Side-chain swaps in an antibody Fv modelled against a bacterial cupin domain

The surface covered by the binder is mostly β-strand, with an exposed strand edge, a patch of glutamates and several neighbouring loops. It belongs to an (S)-ureidoglycine aminohydrolase cupin domain-containing protein from Microbacteriaceae. All structures and binding effects described here come from computation, not from experiment.

Target sequence: MTAVEGLDPVVALAVDVPLDAVQVDDVLDGEPATGTVVLGEFDGREYGVWEITPGAMSDVENDEFFVVVAGAGSVEFLDDEVVVHLVPGSVMTLSAGARTIWTVTQTLRKVWMAT

Starting Fv: VH: QVQLVQSGAEVKKPGSSVKVSCKASGGSIRNYIISWVRQAPGQGLEWMGWIFPSEGLTNYAQKFQGRVIITADESSNTAYMELNSLKSEDTAVYYCAKGRRIVNFVPDIDPDIYFNIWGQGTMVTVSS VL: DIVLTQTPLSLPVSLGDQASISCRSSQSLLNRFGILYLHWYLQKPGQSPKLLIYKGRIRYSGVPDRFSGSGSGTDFTLKISRVEAEDLGVYFCSQGTQTTPITFGAGTKLELK

Heavy- and light-chain residues carry the prefixes H: and L:, and unprefixed residues, such as histidine H85, belong to the target. Numbering is sequential along each chain and follows no antibody scheme. In the starting model, CDR-H3 pairs backbone to backbone with the strand from E81 to H85, while CDR-L1 and CDR-L2 reach D25 to D29, E76, L78, E81 and T103. Each mutant is built on and compared with the template, meaning the best design so far.

For H:F105L with L:L36F, the predicted binding verdict is strongly unfavorable. In the template, the ring of H:F105 rests against H85, and L:L36 only grazes D29. The mutant cannot be placed reliably on the target, so its contacts are unknown. Leucine may cover an imidazole less well than a flat ring does, but either swap could be responsible.

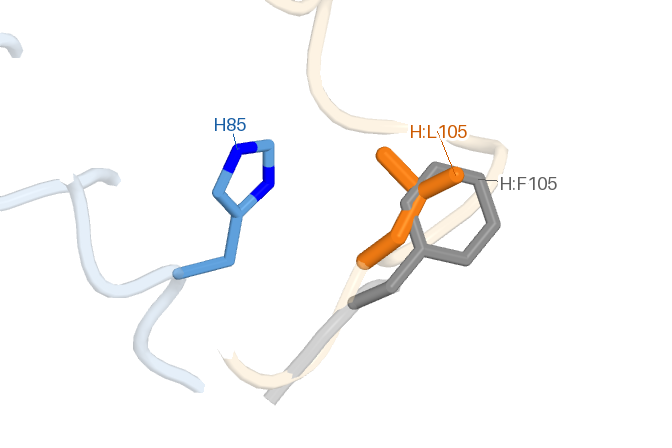
H:F105L beside H85, with the old side chain in gray, the new one in orange and target residues in blue. In every panel, a dashed line is a polar contact in that particular model; the description keeps to bonds found in a majority of the models.

The variant carrying H:R101Q and H:P111L has higher predicted affinity than the template. Glutamine keeps the arginine's backbone hydrogen bonds to E81 and V83, which need no particular side chain, and still lies against V82. Where H:P111 touched only H85, leucine also reaches S74 and V83. Wider nonpolar contact could help, although the two contributions are not separated. Both swaps enter the template.

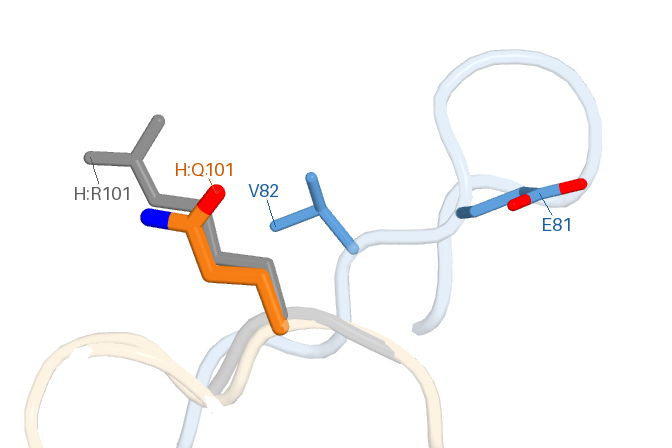
H:R101Q with E81 and V82.

Incorporating L:Y37M and L:K55R is predicted to reduce affinity sharply. L:Y37 hydrogen-bonds to T103, and L:K55 forms a salt bridge with E76 while lying along I101. No dependable model of the mutant complex emerges. Methionine lacks the tyrosine hydroxyl, and arginine keeps the charge but in a bulkier group, so either might disturb the fit.

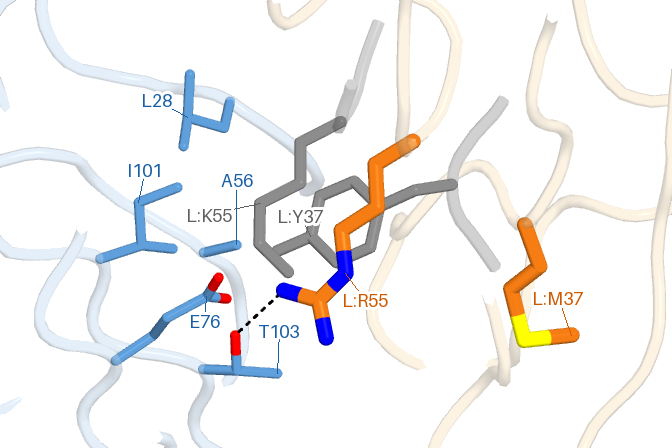
L:K55R and L:Y37M among L28, A56, E76, I101 and T103.

With H:R100N and L:F33L, the computed verdict is strongly unfavorable. H:R100 contacts E76, E81 and V83 and forms a salt bridge with E76. The shorter asparagine hydrogen-bonds to E76 and touches E81, but no longer reaches V83. L:L33 skims T105 just as phenylalanine did. Elsewhere, H:I102 leaves V83, L:I35 leaves G55 and L:Y37 loses its hydrogen bond to T103, suggesting that the interface loosens across both chains.

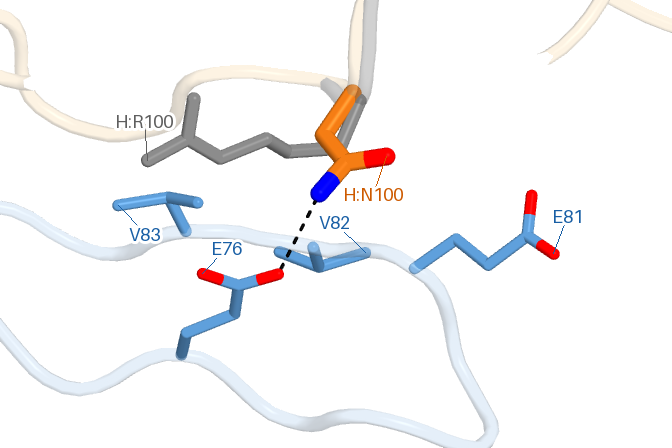
H:R100N with E76, E81, V82 and V83.

Variant L:F33Y shows lower predicted affinity than the template. Phenylalanine hardly meets T105, whereas tyrosine settles against it. The contacts do not explain the decline, and the template is unchanged.

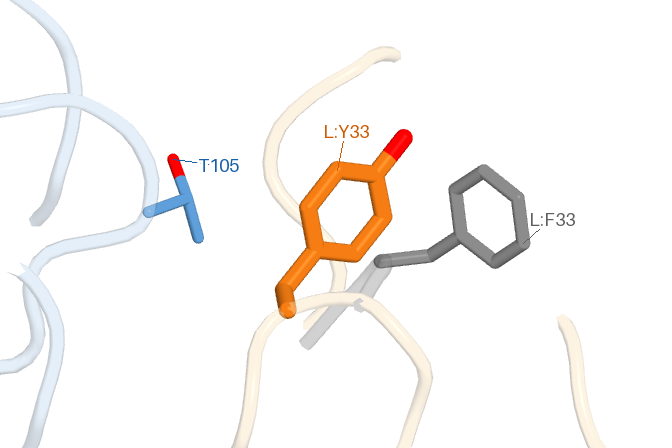
L:F33Y beside T105.

Introducing H:L111F and L:Y60F is expected to weaken binding greatly. The rigid ring at H:111 keeps the contact with H85 but gives up S74 and V83. L:F60 still lies against E81 but, lacking a hydroxyl, cannot hydrogen-bond to it. H:N116 gains contact with E81, while the L:I35 contact with G55 and the L:Y37 hydrogen bond to T103 disappear. Poorer shape fit and lost hydrogen bonds may both contribute.

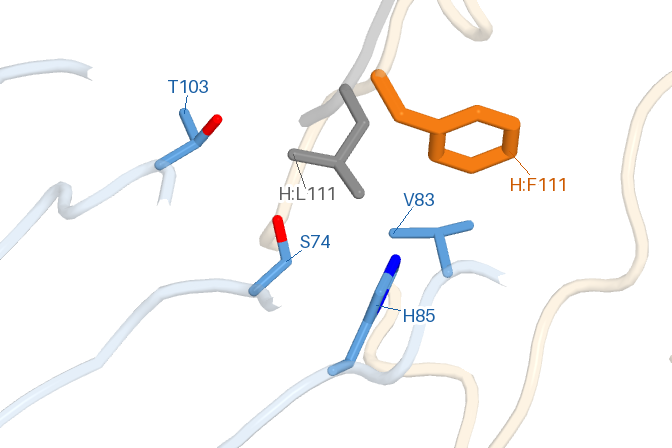
H:L111F with S74, V83, H85 and T103.

Looking at H:R100P, the predicted verdict is favorable. Proline retains the contacts with E81 and V83 but gives up E76, salt bridge included. H:Q101 also loses contact with V82, and H:I102 with V83 and H85. A shorter contact list cannot explain the gain. One possibility is that proline, which restricts its own backbone, holds CDR-H3 in a shape suited to strand pairing. The swap joins the template.

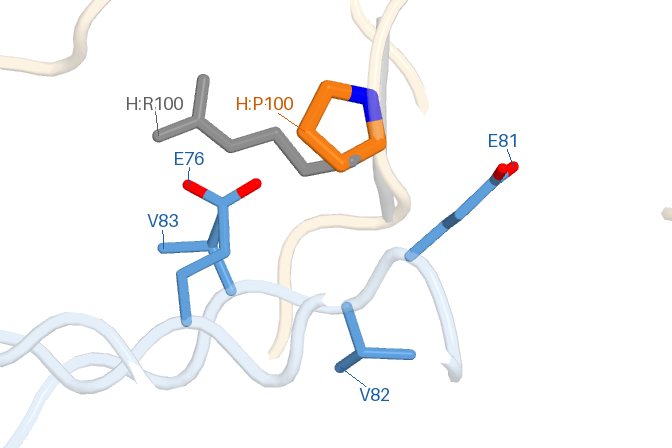
H:R100P with E76, E81, V82 and V83.

The reversion H:L111P has a predicted affinity similar to the template's. In this background leucine only brushes V83 and H85. Proline sits against H85, H:I102 regains that residue, and L:I58 loses L78. Leucine therefore seems to add little here, which hints that H:R101Q mattered in the earlier pair, though the background has since changed. The template keeps H:L111.

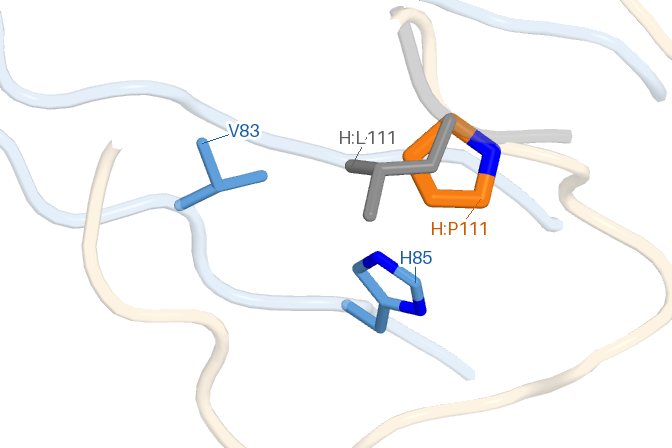
H:L111P with V83 and H85.

Incorporating H:P100M and L:Y60N is predicted to cut affinity severely. In the template, H:P100 lies against E81 and V83, and L:Y60 both touches and hydrogen-bonds to E81. The mutant's placement is too uncertain for contacts to be assigned. Methionine removes the backbone restraint and asparagine has less reach than tyrosine, so two supports around E81 may fail together.

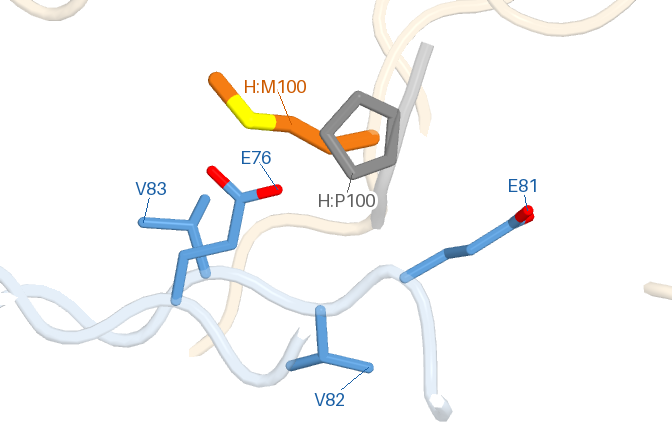
H:P100M with E76, E81, V82 and V83.

For H:D110P with L:F33Y, the computed verdict is favorable. H:D110 has no stable target contact, whereas proline rests against T105. The L:33 ring only skims T105 before and after. Because L:F33Y alone was unfavorable on an earlier template, proline is the likelier source of the gain, though it is not tested alone. It may stiffen the loop, and it removes a negative charge near an acidic target. Both swaps are carried forward.

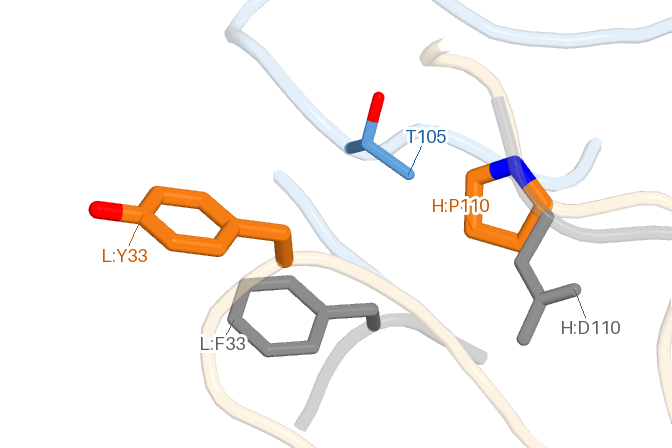
H:D110P and L:F33Y with T105.

The variant combining H:Y114N and L:Y54I has lower predicted affinity than the template. H:Y114 lies against E76 and hydrogen-bonds to it, while the framework residue L:Y54 touches L78. Neither replacement keeps a lasting target contact, and L:I35 loses A56. The smaller side chains probably fall short of the surface, but their individual costs are unresolved.

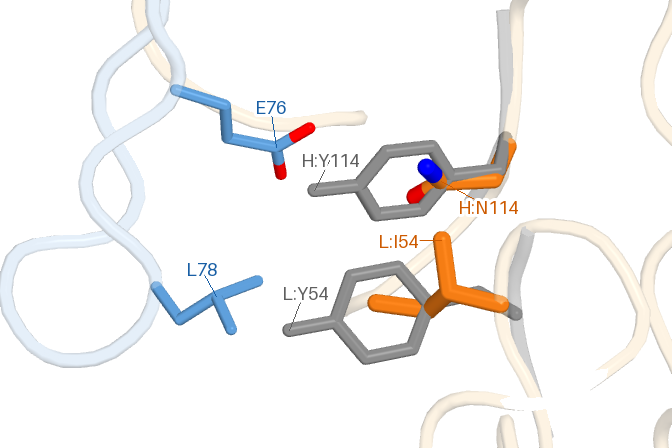
L:Y54I and H:Y114N with E76 and L78.

Introducing H:F105H and H:I109V is expected to reduce affinity markedly. Histidine, smaller and more polar than phenylalanine, makes only glancing contact with H85. Valine, one carbon smaller than isoleucine, keeps G73 and H85 but loses A72. Together they thin the nonpolar cover around H85, a plausible cause of the drop.

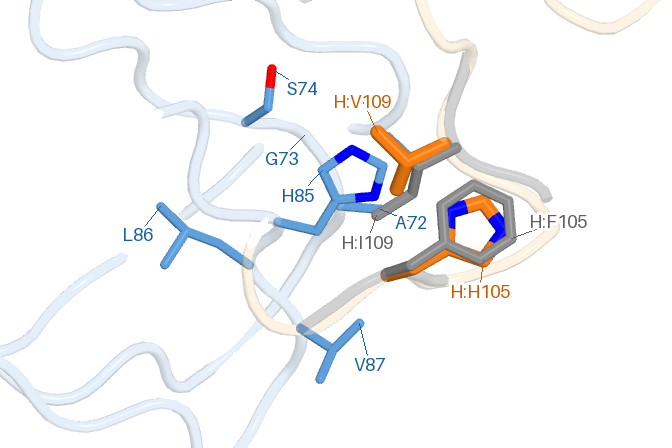
H:I109V and H:F105H among A72, G73, S74, H85, L86 and V87.

Looking at L:Y54R, the predicted verdict is unfavorable. Arginine trades the tyrosine's contact with L78 for a salt bridge to E76. H:Y114 stops lying against E76, and L:I35 loses G55 and A56. As E76 already pairs with L:K55, a second cation may add too little to repay these losses. The template stands.

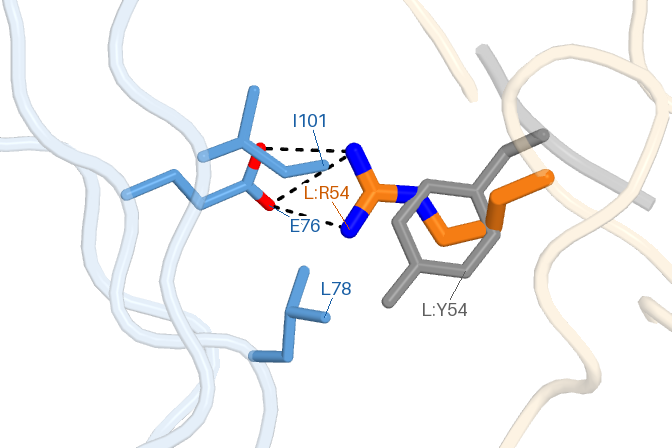
L:Y54R with E76, L78 and I101.

Variant H:P100W has lower computed affinity than the template. Proline here touches only E81, while the indole spreads over E76, E81 and V82. However, H:Y114 no longer rests against E76, and both L:I35 and L:Y37 lose A56. The bulky ring may displace its neighbours, and the proline's restraint is gone.

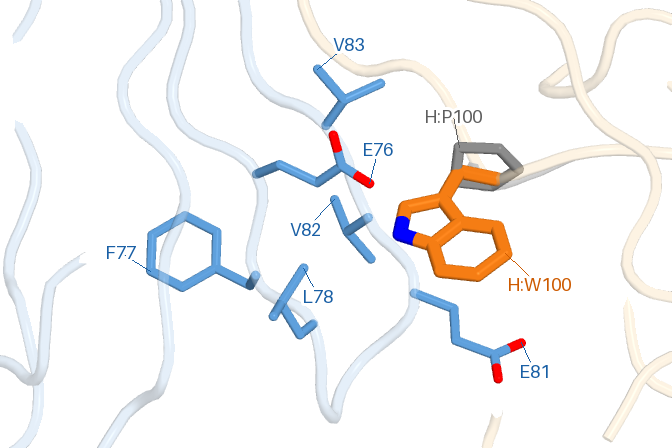
H:P100W among E76, F77, L78, E81, V82 and V83.

The best design overall carries H:R100P, H:R101Q, H:D110P, H:P111L and L:F33Y. It is predicted to bind far better than the starting Fv, and its interface is modelled with confidence.

Final Fv: VH: QVQLVQSGAEVKKPGSSVKVSCKASGGSIRNYIISWVRQAPGQGLEWMGWIFPSEGLTNYAQKFQGRVIITADESSNTAYMELNSLKSEDTAVYYCAKGPQIVNFVPDIPLDIYFNIWGQGTMVTVSS VL: DIVLTQTPLSLPVSLGDQASISCRSSQSLLNRYGILYLHWYLQKPGQSPKLLIYKGRIRYSGVPDRFSGSGSGTDFTLKISRVEAEDLGVYFCSQGTQTTPITFGAGTKLELK

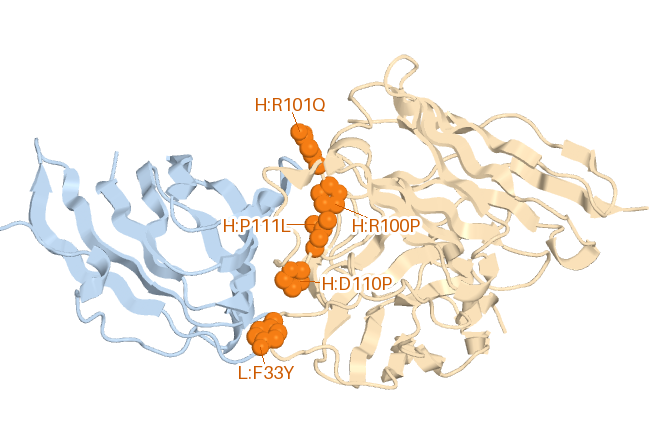
The final complex, with the target in pale blue, the binder in pale orange and side chains that differ from the start as orange spheres.

For this target, the predictions favor a CDR-H3 that pairs through the backbones of H:Q101 and H:V103 with E81, V83 and H85. They favor proline at H:100, probably proline at H:110, and full-sized nonpolar side chains at H:F105 and H:I109 around H85. The glutamates are served by L:K55 and H:Y114 at E76, and by L:Y60 and H:N116 at E81. The light chain also supplies a hydroxyl from L:Y37 to T103, a ring from L:Y54 against L78, and hydrogen bonds from L:R57 to the backbone of D25 and V27. Support for several of these comes only from paired swaps or modelled contacts. The predictions argue against shrinking the interface aromatics, removing their bonding hydroxyls, putting a large ring at H:100, or trading nonpolar contact for another salt bridge to E76.